# Editing a nanobody against a glutaredoxin domain

Our target was a glutaredoxin domain-containing protein from Actinomycetota: MAGEIVVYTRPGCPFCFMLRRGLRKRKIRFTEVNIWEDPAAAAAVRAVADGNETVPTVHVAGQWLVNPKAAKVAELAAA

Our binder began as this nanobody: QVQLVESGGGLVQPGRSLRLSCAASGYTYTFPYMAWYRQAPGKQRELVASILDNGKTNYADSVKGRFTISRDNGKNTVYLQMNSLKPEDTAVYYCNVLPRSYWGQGTQVTVSS

Predicted starting complex, target first:
């Protein structure tokens, strides 16, 4: 059973737009979390990204990826 | 229907230790992120410590070297070992989990001589 794929984003983020588009093109389902609306989500991103709120940040198959390409997310989701 | 139950709070003298626990239920997967926050009267809730499912930890500067966060993924439980407690640590401590924020009801920690 594939685990939940979570994409952390913020409004106005160009890389987030591109990642969403790439994941949707690949028909990969994911949960999106807006870090500007959830301070705990922003803190989680800071924990992964060395104190920065770098988005997009993805959790997939037990791994955290900072600013990944959709292809990398797809690779891990297929494992 | 994620549910979080914190325990382990209490009244202690400065310099003593407490261990907090938070048992989480209602999530099929391992939580990617578990954390402890605290809120003192009249202040905003602040992050104390966090731990990722890969074991990476992060701490507020005010607690580094004194507090240790850990987790048991098999039980979906997160712990906070609080050593060398100071009056400034007095607060309600809350457990938090992601990917969607769920919060416990909190456990009171009071450090007073």

Let's look at the site, numbering each chain sequentially rather than by an antibody scheme. The target offered an alanine-rich helix, strands carrying V6, H59 and W64, and acidic residues at E4 and D38. The binder's Y33, Y37 and L98 lay against the helix, while P32, L52 and D53 gathered around target W64. Binder R100 formed a salt bridge with target E4.

Every structure and binding effect here was computed, not measured. Each round edited the best design so far, the incumbent, and was judged against it.

## 1. Y29F + Y33F + S101D

We began with Y29F + Y33F + S101D, and predicted affinity was lower. In the binder's CDR1, F29 traded target E4 for M1, and F33 spread along the helix from A44 to A40 and A43. In CDR3, S101 had hydrogen-bonded to target D38, whereas aspartate put one negative charge beside another. That repulsion was a plausible cost, although the edits came together. We kept the starting design.

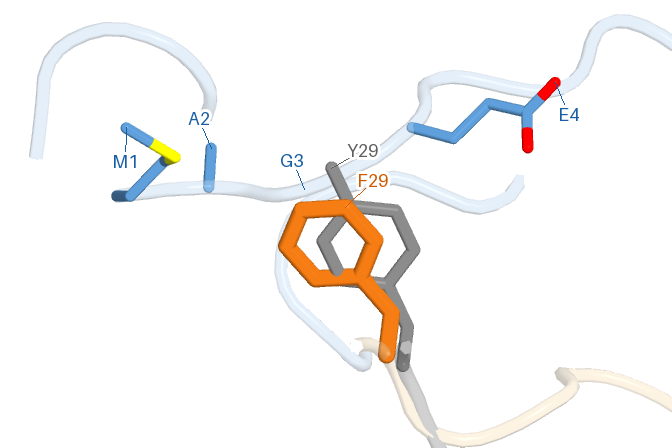
Binder edit Y29F near target M1, G3 and E4, with the old side chain gray, the new one orange and target residues blue. In every panel, a dashed line is a polar contact in that particular model; only those that persist from model to model count as bonds in the text.

## 2. Y33N

With Y33N alone, predicted affinity was about the same. The binder's tyrosine had rested on target A44, while the small, polar asparagine only grazed H59 and W64. The pose shifted: binder Y27 lost its hydrogen bond to target E4, but L47 and L52 picked up packing on and beside the helix. Gains and losses may have cancelled, and the incumbent stayed.

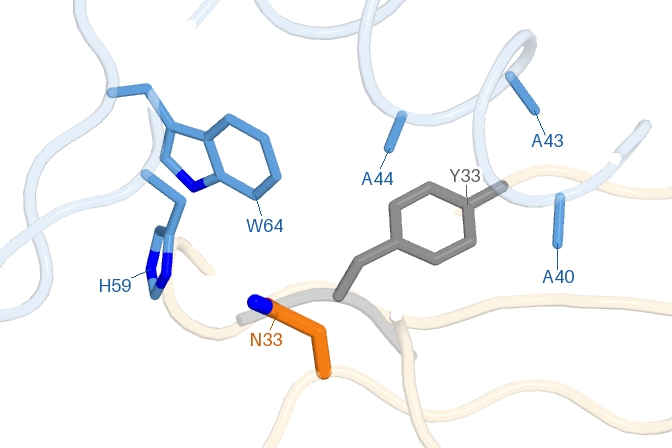
Binder edit Y33N with target A40, A43, A44, H59 and W64.

## 3. D53L + P99L

Predicted affinity was far lower after D53L + P99L. Binder D53, in CDR2, had hydrogen-bonded to target H59 and W64, which a leucine side chain cannot do. Binder P99 had sat against target V6. The variant could not be placed reliably, so lost hydrogen bonds were only a possible explanation. Neither edit was kept.

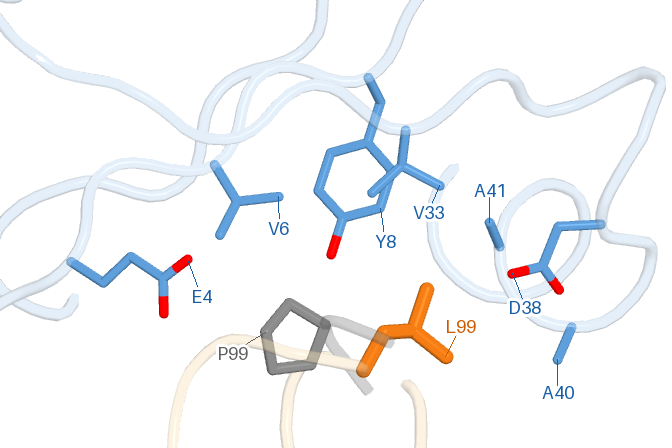
Binder edit P99L among target residues including V6, Y8 and V33.

## 4. Y29F + P32I + N58M

Next came Y29F + P32I + N58M, for which predicted affinity was far lower. Binder Y29 had covered target G3 and E4, P32 had nestled against H59 and W64, and N58 had no consistent partner. No trustworthy pose emerged. Removing the proline may have changed the shape of CDR1, but we could not separate the edits, and all were dropped.

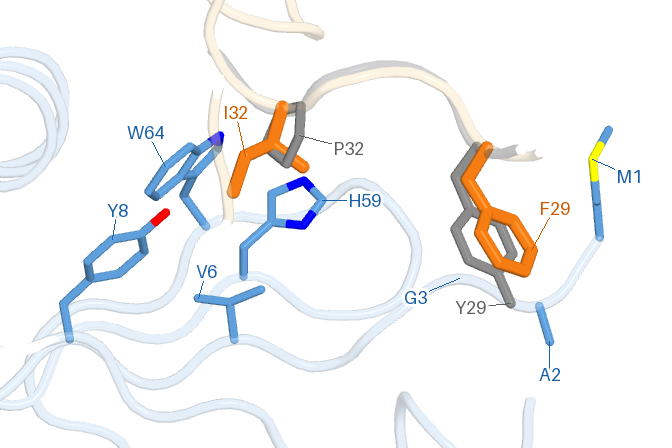
Binder edits P32I and Y29F near target G3, H59 and W64.

## 5. Y33W

Y33W gave higher predicted affinity. Where the binder's tyrosine had met target A44, tryptophan covered A43 as well. Alanines leave a low, nonpolar surface on a helix, and the broader ring probably buried more of it. This design became the incumbent.

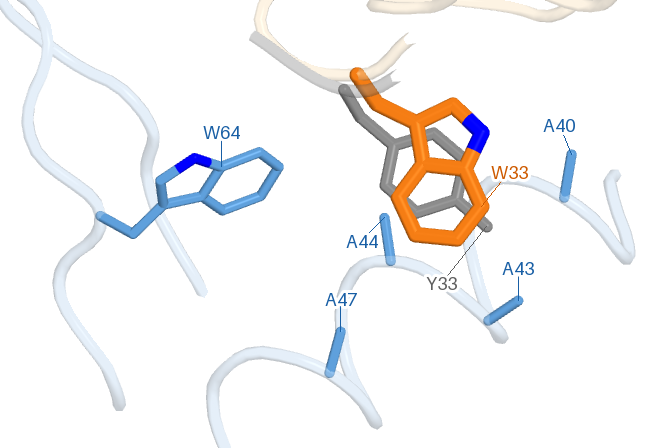
Binder edit Y33W beside target A40, A43, A44, A47 and W64.

## 6. T28S + Y29Q + R100Y

For T28S + Y29Q + R100Y, predicted affinity was far lower. Binder position 28 had no regular contact before or after, and Q29 merely brushed the target's N-terminal residues. Y100 hydrogen-bonded to target E4 and lay against it, but the arginine's salt bridge was gone. So were backbone hydrogen bonds from binder P99 to target Y8 and from binder S101 to target D38. CDR3 seemed less well anchored, and the incumbent held.

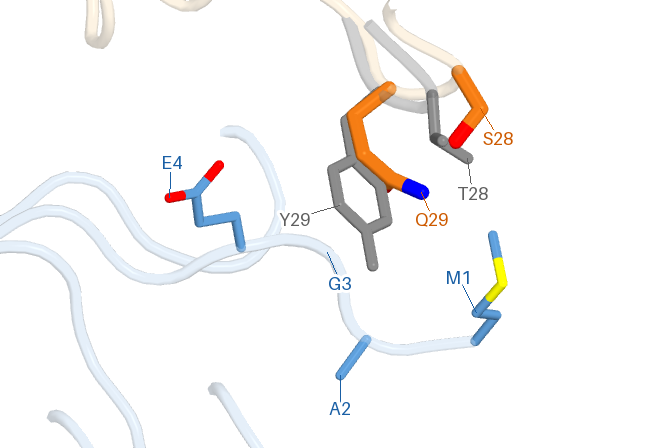
Binder edits Y29Q and T28S near target M1, A2, G3 and E4.

## 7. Y29Q

Taken by itself, Y29Q left predicted affinity essentially unchanged. The binder's glutamine still lay against target G3, and it replaced the ring's packing on E4 with a hydrogen bond to that residue's backbone. Apparently this position did not need an aromatic side chain. The edit was not adopted in this round.

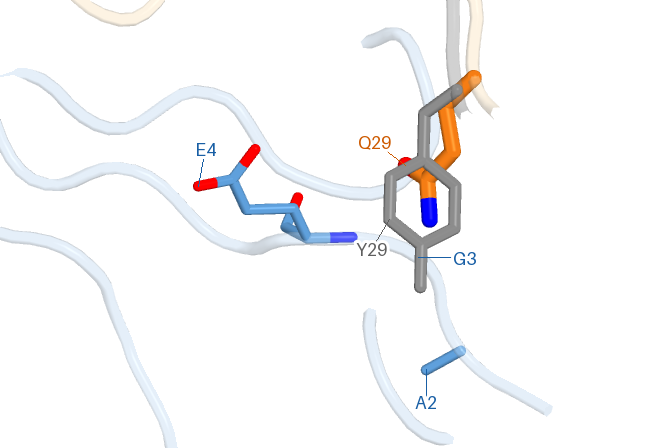
Binder edit Y29Q beside target A2, G3 and E4.

## 8. Y29Q + R100Y

The pair Y29Q + R100Y came out with lower predicted affinity. Binder Q29 behaved as it had alone, so the comparison pointed to R100Y. The tyrosine reached target E4 and T31, yet the salt bridge and the same CDR3 backbone hydrogen bonds disappeared again. In this pose, arginine's charge and reach seemed to suit E4 better. We stayed with the incumbent.

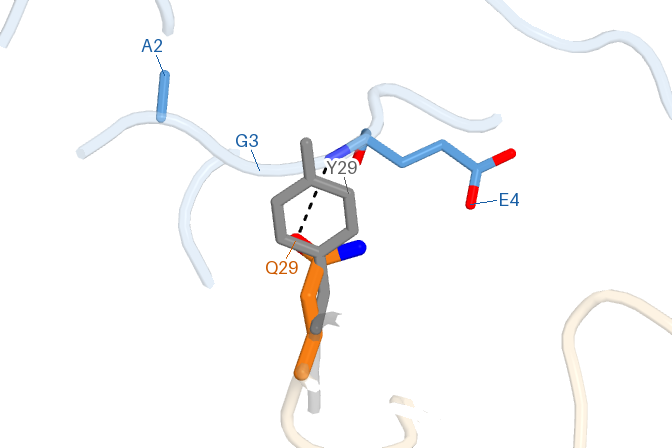
Binder edit Y29Q with target A2, G3 and E4.

## 9. L52V

Predicted affinity was lower with L52V. The binder's leucine, in CDR2, had leaned on target W64, while the shorter valine hardly reached W64 or V48. Binder W33 gained contact with target A47, evidently too little to compensate. Being hydrophobic did not seem sufficient without the length, and leucine stayed.

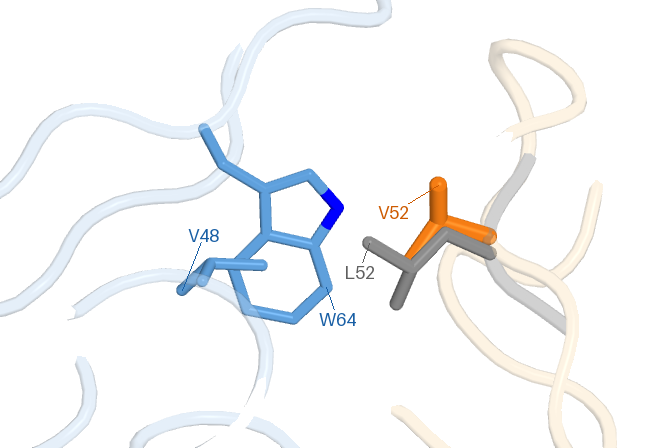
Binder edit L52V near target V48 and W64.

## 10. T28S + Y29Q + P99H

After T28S + Y29Q + P99H, predicted affinity was higher. Binder S28 had no consistent partner, and Q29 again met target G3 and the E4 backbone. Where P99 had contacted target V6 and Y8, H99 settled against target V33.

The pose shifted too. Binder W33 left target A43, covered A40 and A41, and hydrogen-bonded to Y8, using the polar and nonpolar parts of its ring system. Binder Y27 lost its hydrogen bond to target E4, and D53 its packing on H59. The reseated tryptophan may explain the gain. P99H was a plausible cause, but it was never tested alone. All three edits entered the incumbent.

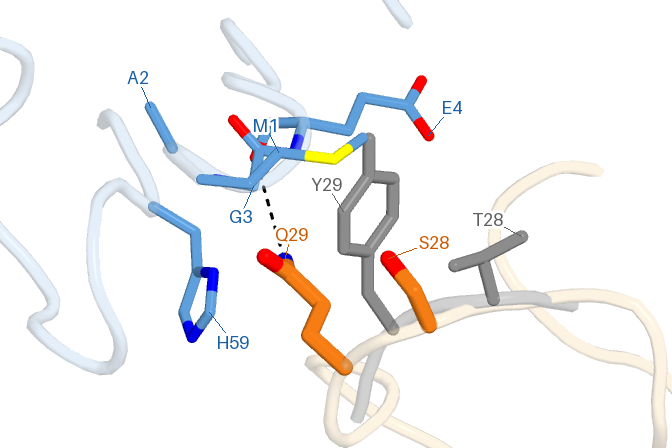
Binder edits Y29Q and T28S near target G3, E4 and H59.

## 11. T30S

T30S made no appreciable difference to predicted affinity. Neither threonine nor serine at this CDR1 position kept hold of the target, so removing a methyl group probably mattered little. The incumbent was unchanged.

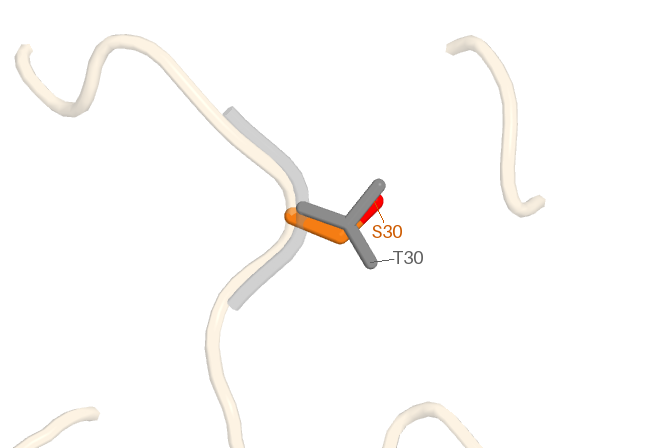
Binder edit T30S, with no target residue near enough to be drawn.

## 12. Y27P + S50G + K56I

With Y27P + S50G + K56I, predicted affinity was far lower. Binder Y27 had rested on target E4, S50 had skimmed A43, and K56 had hydrogen-bonded to the backbone of A47. Isoleucine's side chain cannot donate that bond, and proline and glycine both alter backbone flexibility. Without a dependable pose we could not assign the blame, and the set was discarded.

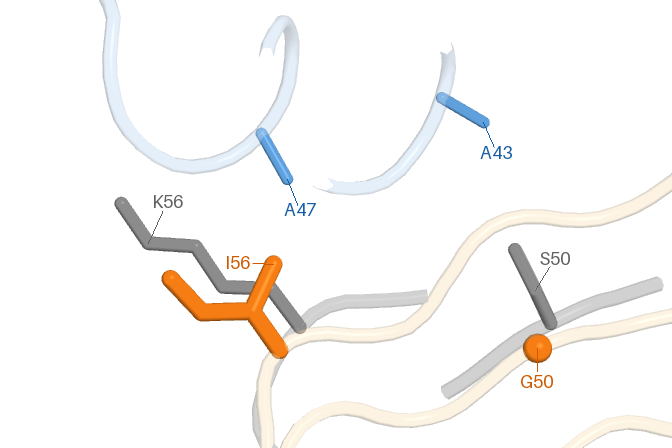
Binder edits K56I and S50G near target A43 and A47.

## 13. A35Y

The single edit A35Y yielded far lower predicted affinity. The binder's alanine had only just reached target A40, and with tyrosine the complex had no convincing arrangement. The likeliest reading was that a large ring lacked room here, either against the helix or among its binder neighbours. Alanine remained.

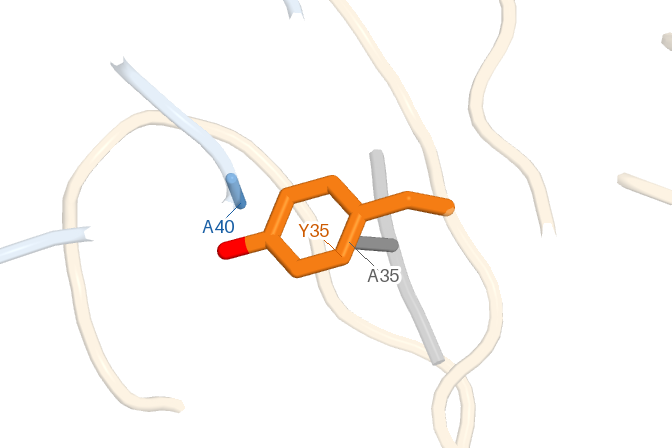
Binder edit A35Y beside target A40.

## 14. T30S + R100Y

Predicted affinity was higher for T30S + R100Y. Binder S30 still had no regular contact and had been neutral alone, which pointed to R100Y.

Why the reversal from round 8? In the shifted pose, binder R100 had been pairing with target E37 instead of E4. Tyrosine gave up that salt bridge, but it preserved the backbone hydrogen bond to target D38 and laid its ring against D38 and P39. Aromatic rings pack well on proline, so the same edit probably found a more suitable surface. Both edits joined the incumbent.

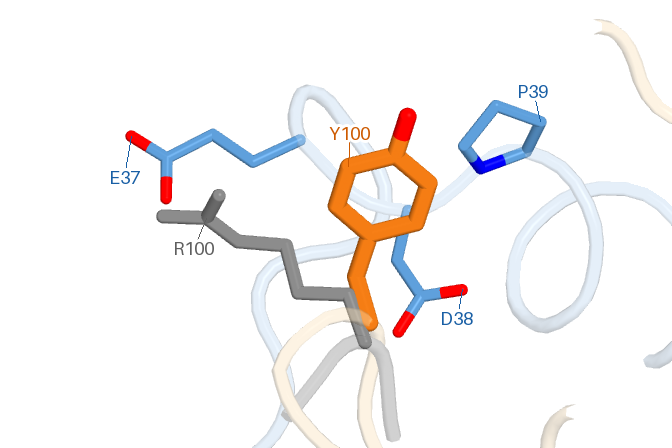
Binder edit R100Y with target E37, D38 and P39.

## 15. P32Y + A35M + S50P

We then saw P32Y + A35M + S50P, and predicted affinity was far lower. Locally, contact grew: binder Y32 added target V6 to H59 and W64, M35 pressed on A40, and P50 on A43. But the pose moved, and the binder's framework Y37 lost its packing on target P39 and A40 and its hydrogen bond to the A40 backbone. The added bulk may have pushed the framework away, though no edit was isolated. The incumbent stood.

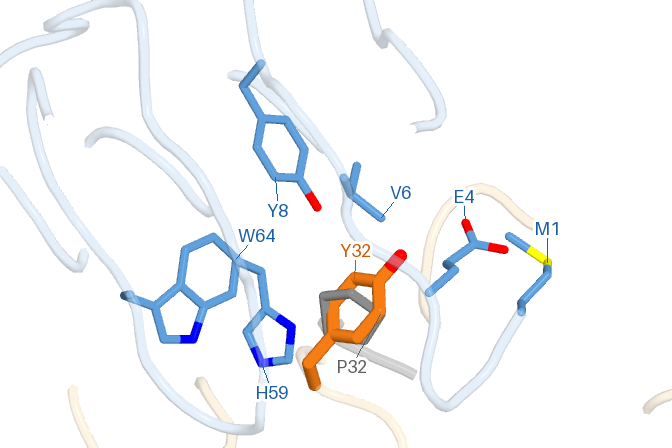
Binder edit P32Y near target V6, H59 and W64.

## 16. L52S

L52S resulted in lower predicted affinity. By now the binder's leucine spanned target A44, A47 and W64, and serine held none of them. A regained hydrogen bond from binder Q29 to the target's E4 backbone did not make up for it. As with valine, the shorter side chain probably left this nonpolar patch underfilled, so we kept leucine.

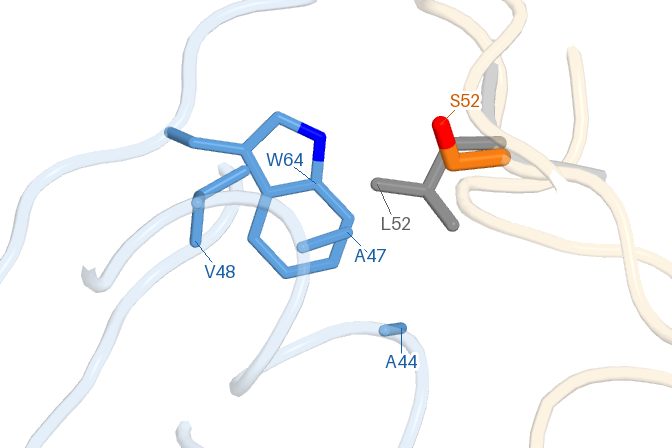
Binder edit L52S near target A44, A47, V48 and W64.

## What this target wants

The best design came from round 14 and carried T28S + Y29Q + T30S + Y33W + P99H + R100Y. Its predicted affinity was far higher than the starting design's, and its interface was modelled with confidence.

Here is its sequence: QVQLVESGGGLVQPGRSLRLSCAASGYSQSFPWMAWYRQAPGKQRELVASILDNGKTNYADSVKGRFTISRDNGKNTVYLQMNSLKPEDTAVYYCNVLHYSYWGQGTQVTVSS

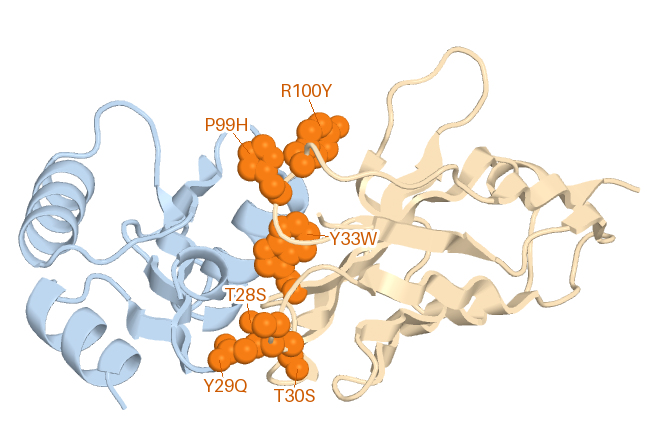
The whole final complex, with the target pale blue, the binder pale orange and side chains that differ from the start as orange spheres.

So what did the predictions favor? Above all, close nonpolar coverage of the target's alanine helix. That meant tryptophan at binder position 33, over target A40, A41 and A44 and hydrogen-bonded to Y8, and leucine at 52, reaching from the helix to W64. The framework's Y37 and L47 covered target P39 and A40.

Around that centre, the favored design kept binder P32 and the hydrogen-bonding D53 against target H59 and W64, and K56 bonded to the A47 backbone, though none was tested alone. Binder Y27 and S28 held the target's G3 and E4 in the final model, and H99 lay on target V33. Binder position 100 depended on the pose: arginine was preferred facing target E4, and tyrosine beside D38 and P39. Positions 29 and 30 tolerated glutamine and serine.

The predictions argued against shortening binder position 52 or crowding position 35 and, less firmly, against placing an acid beside target D38 or pulling binder Y37 off the helix.